Biochemist: The target is the phage gp6-like head-tail connector protein from Alphaproteobacteria.

Target sequence: MPALISLETAKRHLLIDYDDRDEDIQAKAEEATDIVVDYLKRPDHGWTFETVPGRVRAAILLTLGVIYEDREGQVDPLSDAVRSLLHRMRDPALA

Starting binder: SSDSDERFLKDILEIIKEFLEAIQELDDEGARKAVLKDAARMILRAMEYFKDNGLTDLKKEFAESDDVKDVLAMADDADDDDDDAKSS

Structure prediction before any mutation:
């Protein structure tokens, strides 16, 4: 699914200022977005870079960091921190 | 021209605000510590970015934000230390 964090925001969060890994970083930003949105059970969220809730954006960035550091794919990308950030958004029904 | 750096500052400050709100609303101490740890890590990475790119004004604005100060104070809380004056 399309990323909800920009490539520049992703690169700055990861402290990467070179372009050689842009395709990989973009793919991981899309993966992180997909993971978070699936956790929230909102595949049709309708958000954009500018309308995405700040808490969701924070969760995506944290998830991106986990995915990026776990080059072997061995860690659950949905961290305790992310679960904590999103807890209230999962439990309340969408009104 | 420098809009992307100002947007990054604004963006990261919004994220830090969301971390603080989550920390204040969570009852589980382990969950609060996990969110706090990641927030502090994000602050330090942002500070390093501003420093490394010579963005002194943005770094100052970021570091002086109440939300950034609150996170760093919480993360640096190692008990009831009154004043840690161990600078040389």
């Amino acid at each position: 699914m399309p990323a909800l964090i920009s490539l520049e925001t992703a690169k700055r969060h990861l402290l990467i200022d070179y372009d050689d890994r842009d395709e990989d970083i973009q793919a991981k930003a899309e993966e992180a977005t997909d993971i978070v949105v699936d956790y929230l059970k909102r595949p049709d969220h309708g958000w954009t870079f500018e309308t995405v809730p700040g808490r969701v954006r924070a969760a995506i960035l944290l998830t991106l960091g986990v995915i990026y550091e776990d080059r072997e794919g061995q860690v659950d990308p949905l961290s305790d921190a992310v679960r904590s950030l999103l807890h209230r958004m999962r439990d309340p029904a969408l009104a | 021209s420098s809009d992307s750096d100002e947007r990054f500052l604004k963006d990261i400050l919004e994220i830090i605000k969301e971390f603080l709100e989550a920390i204040q609303e969570l009852d589980d101490e382990g969950a609060r510590k996990a969110v706090l740890k990641d927030a502090a890590r994000m602050i330090l990475r942002a500070m390093e970015y501003f420093k490394d790119n010579g963005l002194t004004d943005l770094k100052k604005e970021f570091a002086e934000s109440d939300d950034v100060k609150d996170v760093l104070a919480m993360a640096d809380d190692a008990d009831d230390d009154d004043d840690d004056a161990k600078s040389s």

Structural biologist: Every structure and binding outcome here is a computer prediction, not a measurement.

Biochemist: The first trial is E18V, in the binder's first helix. Is it predicted to strengthen binding?

Structural biologist: The starting binder has no reliable placement, so E18 has no assignable contacts. Yes, predicted binding strengthens. V18 rests against target G54 and R55, suggesting that a small nonpolar side chain suits this patch. This becomes the template, the design that further swaps build on.

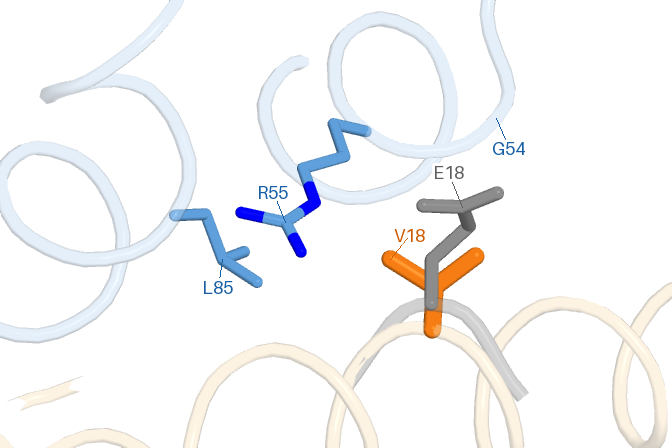
E18V beside target G54, R55 and L85, with the old side chain gray, the new one orange and target residues blue. These views use one predicted model apiece and draw its polar contacts as dashes; some don't hold up in repeat predictions, and the text doesn't count them.

Biochemist: Next come R7K, M42Q and S87L. Only M42, in the second helix, has steady contacts, with target H13, L61 and L62. Is this variant predicted to bind more tightly than the template?

Structural biologist: Yes, far more tightly, and all three swaps stay. The binder shifts, Q42 hydrogen-bonds to the backbone of target H13, and K7 forms a salt bridge with target E8. Binder D11 switches from target R57 to R12, which binder D5 releases. L87 makes no lasting contact. The new polar pairings may settle the binder, but no single swap can take the credit.

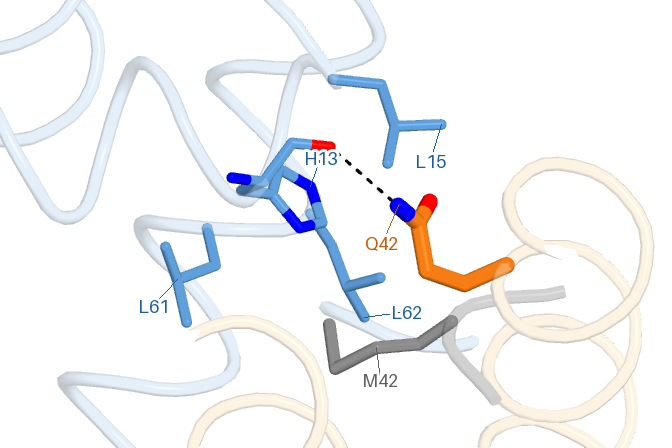
M42Q with target H13, L15, L61 and L62.

Biochemist: E25 forms a salt bridge with target R55, while D52 has no regular partner. Do E25Q and D52E give better predicted affinity?

Structural biologist: No, it is modelled as about equal, so the template stands. Q25 still lies against target R55 and hydrogen-bonds to it, which may compensate for the lost charge pairing. E52 stays uninvolved.

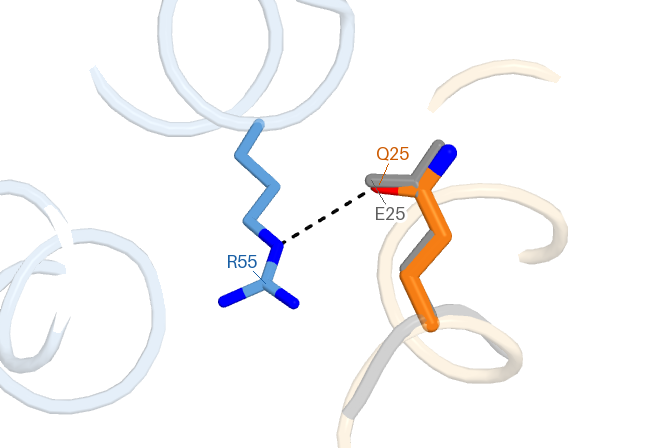
E25Q beside target R55.

Biochemist: F19 sits against target H13, A58, L61 and L62, and R45 pairs with target E69. Do F19I and R45Q hurt predicted binding?

Structural biologist: Yes, badly, and both are dropped. The variant has no dependable docking position. Shrinking a well-packed side chain while removing a salt bridge may cost too much, though this trial cannot separate the two.

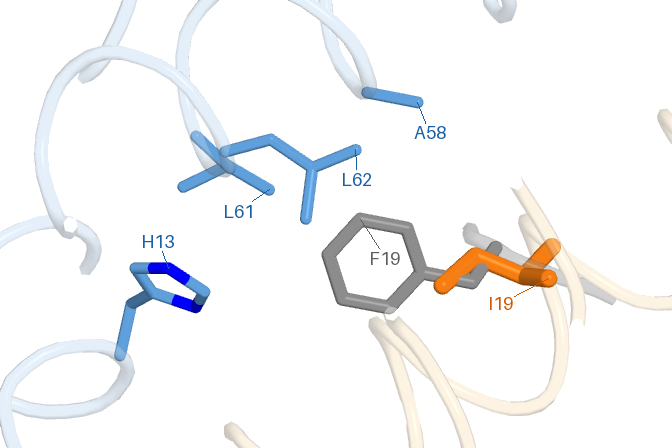
F19I overlaid on the earlier pose, with target H13, A58, L61 and L62.

Biochemist: Binder loop residue D27 pairs with target R88, and A31 grazes target S84. True or false: D27E with A31I would cost some predicted binding.

Structural biologist: True, a great deal, so neither stays. No convincing complex emerges. The longer acid might misalign the salt bridge, or branched isoleucine might fit poorly beside the target's helix.

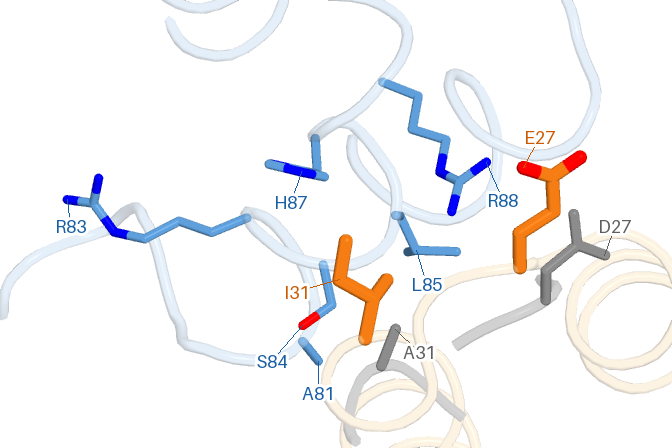
A31I and D27E overlaid on the earlier pose, near target S84, H87 and R88.

Biochemist: I15 touches target T9, R12 and H13, F19 covers the patch around target L61, and Y49 contacts target L15 and hydrogen-bonds to its D17. Do I15Q, F19V and Y49V strengthen modelled binding?

Structural biologist: No, it gets much weaker, and the template stays. The binder cannot be placed with confidence, plausibly because two aromatic rings and an aliphatic contact disappear together.

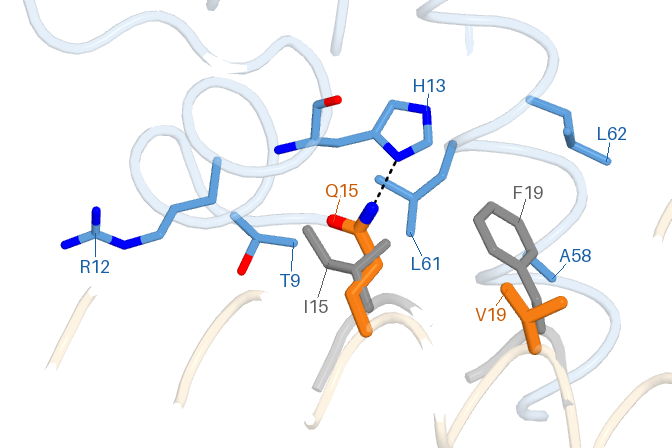
I15Q and F19V with target T9, R12, H13, A58, L61 and L62.

Biochemist: I15H changes that same isoleucine by target H13, while L26Y replaces a loop leucine touching target L85. Is this variant expected to bind more tightly?

Structural biologist: No, the prediction is far less tightly, and both are discarded. There is no trustworthy pose to inspect, but either ring could be too bulky for its site.

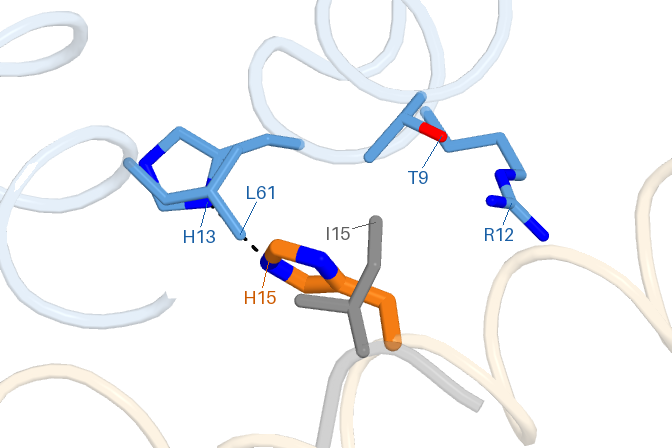
I15H with target T9, R12, H13 and L61.

Biochemist: I12 leans on target L15, and Q42 holds the backbone of target H13. Do I12L and Q42L give better computed affinity?

Structural biologist: No, much poorer, so neither is kept. L12 only brushes target R12 and L15. L42 now lies against target L15, as does binder R45, while binder D38 leaves target A81. Leucine's side chain cannot make glutamine's hydrogen bond, a likely cost alongside the looser fit at position 12.

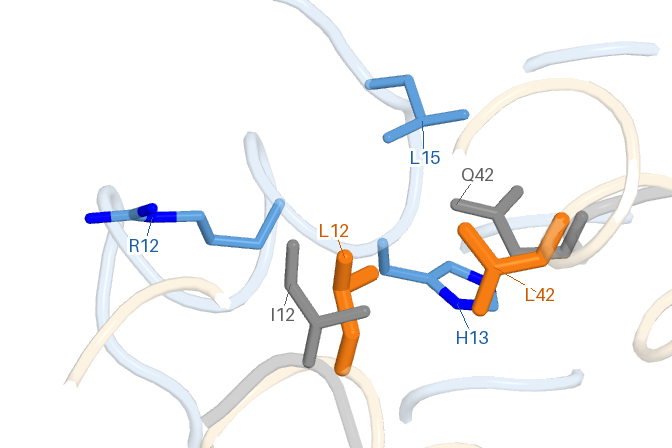
Q42L and I12L with target R12, H13 and L15, the old binder overlaid on the new pose.

Biochemist: I15 still touches target T9, R12 and H13, and F19 spans target H13, A58, L61 and L62. Do I15N and F19I hurt predicted binding?

Structural biologist: No, they help, and both enter the template. N15 hydrogen-bonds to the backbone of target T9 and meets target L61, while I19 just skims target A58 and L62. The new bond may outweigh the lost packing. F19I fares badly alongside R45Q, so the accompanying swap seems to matter.

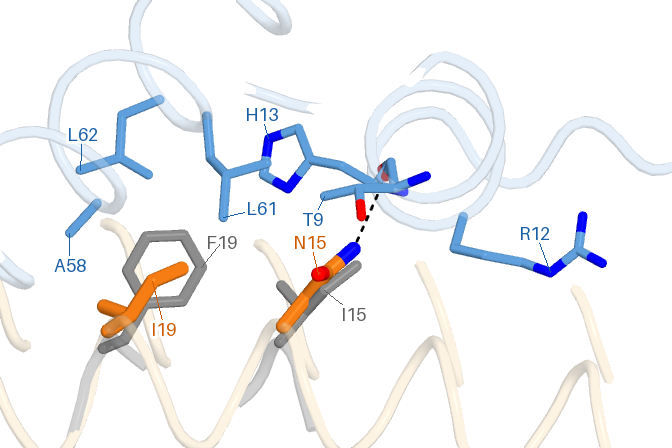
I15N and F19I with target T9, R12, H13, A58, L61 and L62.

Biochemist: F8 lies across target R12, L15, I16 and D17, D38 touches target L62 and A81, and R45 pairs with target E69. True or false: F8Y, D38F and R45K would cost predicted binding.

Structural biologist: True, much is lost, and the template is unchanged. No credible arrangement appears. The added hydroxyl at 8 or the large ring at 38 may be hard to accommodate, whereas lysine at least preserves the charge at 45.

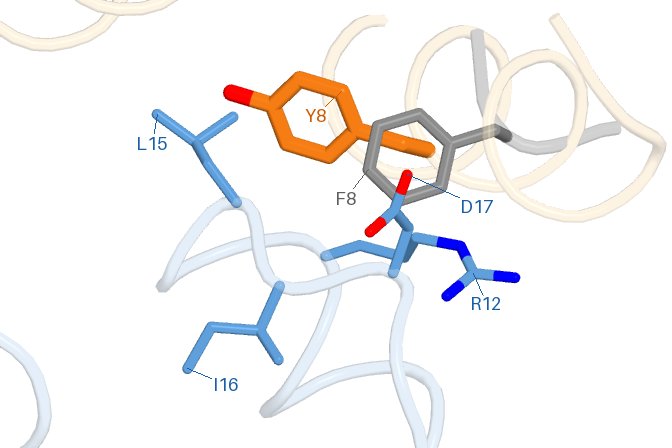
F8Y overlaid on the earlier pose, with target R12, L15, I16 and D17.

Biochemist: I12 now contacts target R12 and L15, and A31 sits against target S84. Do I12V and A31E strengthen predicted binding?

Structural biologist: Yes, they do, and both carry forward. V12 keeps the same partners. E31 retains the contact with target S84 and adds a hydrogen bond to its H87 and a salt bridge to its R88. An acid suits that polar, basic patch, making E31 the likelier contributor, though it is not tested alone.

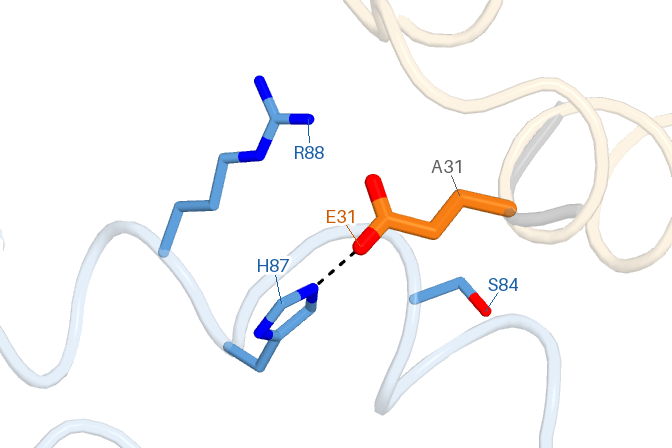
A31E with target S84, H87 and R88.

Biochemist: K7 pairs with target E8, and D38 remains against target L62 and A81. Is the variant with K7H and D38F modelled to bind more tightly?

Structural biologist: No, less tightly, so it is set aside. H7 loses the salt bridge and scarcely reaches target R12. F38 meets target H13 and L62, but binder L26 loses target R55. Either the missing charge or the added bulk could be responsible.

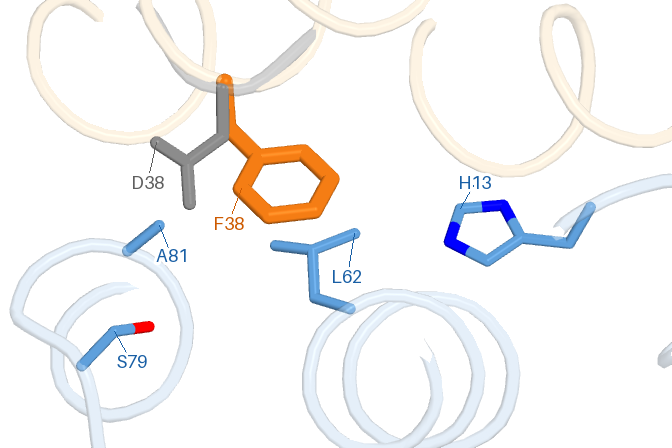
D38F with target H13, L62, S79 and A81.

Biochemist: K10 has no steady partner, while R45 touches target L15 and pairs with its E69. Do K10R and R45K improve predicted affinity?

Structural biologist: No, it comes out about equal, and the template stays. K45 keeps the salt bridge without touching target L15, and R10 remains uninvolved. Positive charge seems to be what counts at 45, which points suspicion toward F8Y or D38F in the earlier trial containing R45K.

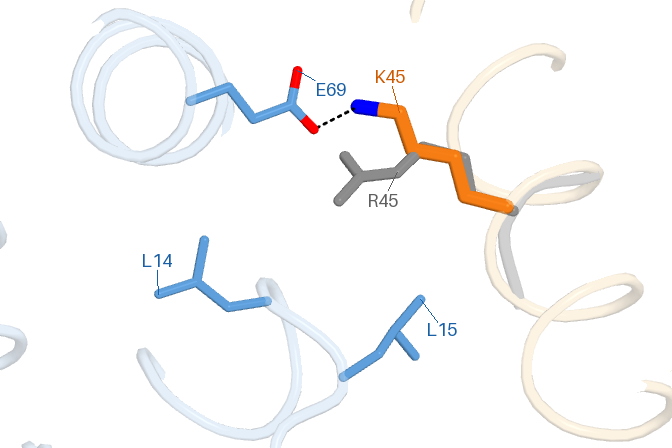
R45K with target L14, L15 and E69.

Biochemist: D11 pairs with target R12 but also sits near the like-charged target E8. N53 and A75 have no stable contacts. Do D11G, N53K and A75M hurt computed binding?

Structural biologist: No, they help, and all three join the template. G11 hardly meets target R12, K53 forms a salt bridge with target D17, and M75 finds no partner. Binder F8 and Y49 gain packing against target I16 and D17 respectively, while binder K7 and A46 lose target E8 and L15. Relieving repulsion and adding a new charge pair may outweigh the losses.

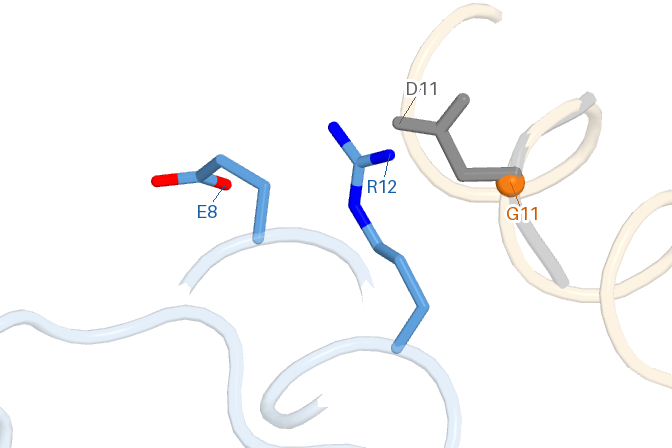
D11G with target E8 and R12.

Biochemist: Binder E25, R45 and K53 pair with target R55, E69 and D17 respectively. True or false: E25K, R45Y and K53E would cost predicted binding.

Structural biologist: True, the loss is large, and none is kept. The binder has no well-defined position. Two swaps would put like charges face to face and the third removes a charge, so disrupted electrostatics is the probable cause.

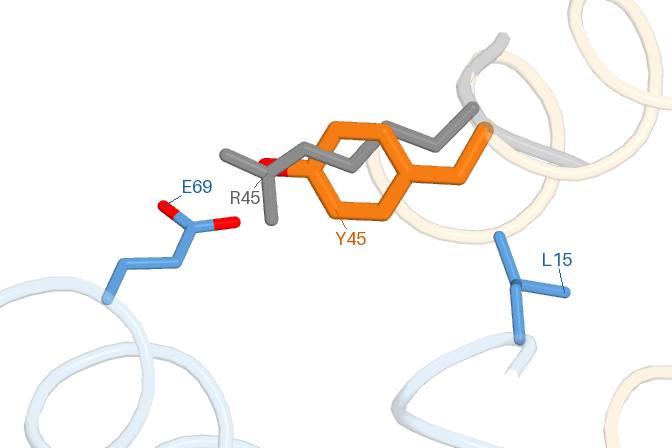
R45Y overlaid on the earlier pose, with target L15 and E69.

Biochemist: F8 and Y49 both lie on the target loop from L15 to D17, and N15 bonds to the backbone of target T9. Do F8Q, N15Y and Y49R strengthen modelled binding?

Structural biologist: No, it weakens sharply, so the template holds. The binder shifts, Q8 only grazes the loop, R49 has no steady contact, and binder K53 loses target D17. Y15 touches target H13 and L61 but lacks the backbone bond. Losing that bond and both rings probably unseats this end of the interface.

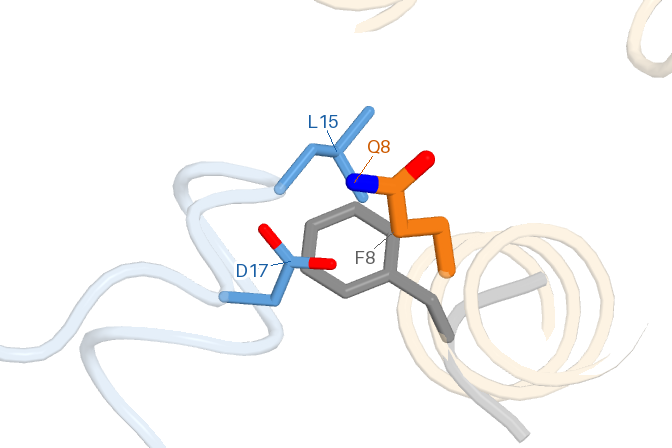
F8Q with target L15 and D17, the old binder overlaid on the new pose.

Biochemist: V35 nestles against target A81 and L85. Is the V35E variant predicted to bind more tightly?

Structural biologist: No, far less tightly, and valine stays. E35 keeps only target A81, and binder E31 loses its packing with target S84 and its bond to H87. Binder A22 moves from target R55 to L85, and I19 gains target L61 and L62, without making up the difference. This lone swap is clearly responsible, probably because it puts a charge on a hydrophobic patch.

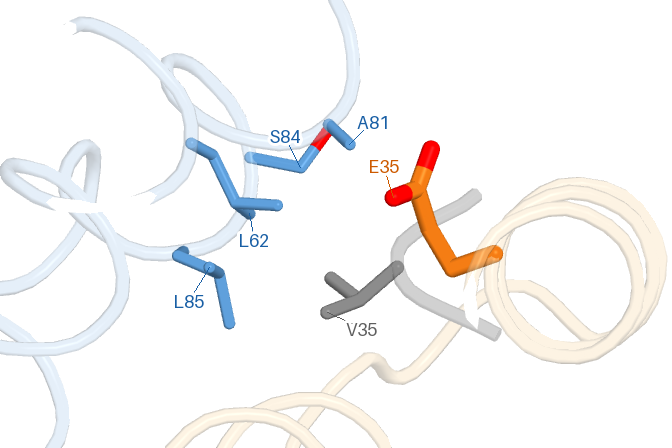
V35E with target L62, A81, S84 and L85.

Biochemist: N15 bonds to target T9 and touches its L61, while E25 pairs with target R55. Do N15L and E25Q give better expected affinity?

Structural biologist: No, far poorer, and both are dropped. The new leucine meets target A58 and L62 but cannot make the backbone bond. Q25 hydrogen-bonds to target R55, and binder E31 and Y49 lose some packing. Since E25Q is tolerated on an earlier template, losing asparagine is the likelier cause.

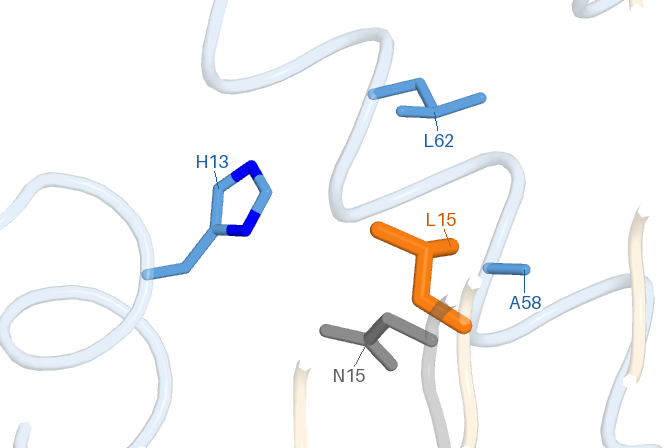
N15L with target H13, A58 and L62, the old binder overlaid on the new pose.

Biochemist: E25 holds target R55, V35 covers target A81 and L85, and Y49 engages target L15 and D17. Do E25Q, V35T and Y49Q hurt predicted binding?

Structural biologist: Yes, severely, so none stays. Q25 merely rests on target R55, T35 keeps only target A81, and Q49 only target L15. Binder I19 gains target A58, but E31 loses its bridge to target R88, A34 leaves target D80, and D5 approaches the like-charged target D17. Several weakened contacts probably add up.

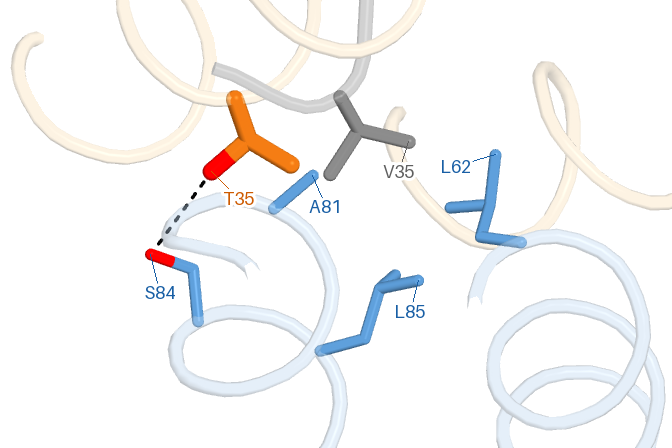
V35T with target L62, A81, S84 and L85.

Biochemist: Which design comes out best overall?

Structural biologist: The template carrying R7K, D11G, I12V, I15N, E18V, F19I, A31E, M42Q, N53K, A75M and S87L. It has a confidently modelled interface and is predicted to bind far better than the start.

Its sequence is: SSDSDEKFLKGVLENIKVILEAIQELDDEGERKAVLKDAARQILRAMEYFKDKGLTDLKKEFAESDDVKDVLAMMDDADDDDDDAKLS

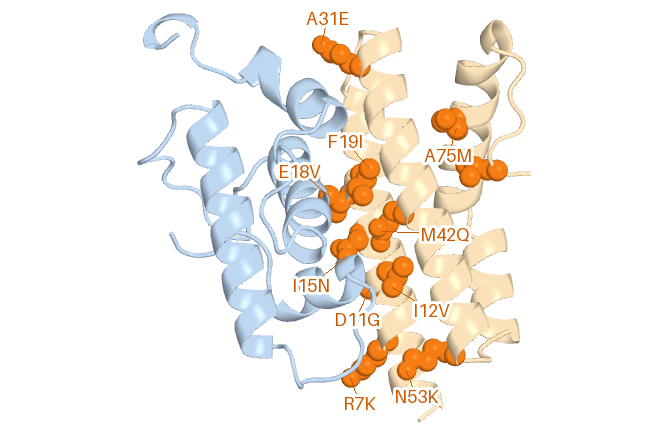
The whole final complex, with the target pale blue, the binder pale orange and side chains that differ from the start as orange spheres.

Biochemist: So what does this target want from a binder?

Structural biologist: The predictions favor two helices with compact hydrophobic side chains: V12 against target R12 and L15, V18 against target R57, A58 and L61, and L26 and V35 around target L85. They also favor aromatic F8 and Y49 on the target loop from L15 to D17, and amides at 15 and 42 that hydrogen-bond to the target backbone at T9 and H13.

Matching charges complete the modelled interface, with E31 facing target R88, a basic residue at 45 facing target E69, and K53 facing target D17. At 25, glutamate pairs with target R55, though glutamine can serve.

The predictions argue against an acid at 35, leucine in place of either backbone-binding amide, stripping the rings from 8 and 49, and reversing paired charges. Only V18's benefit and E35's harm rest on single swaps, so the other preferences are inferences from contacts and combined changes.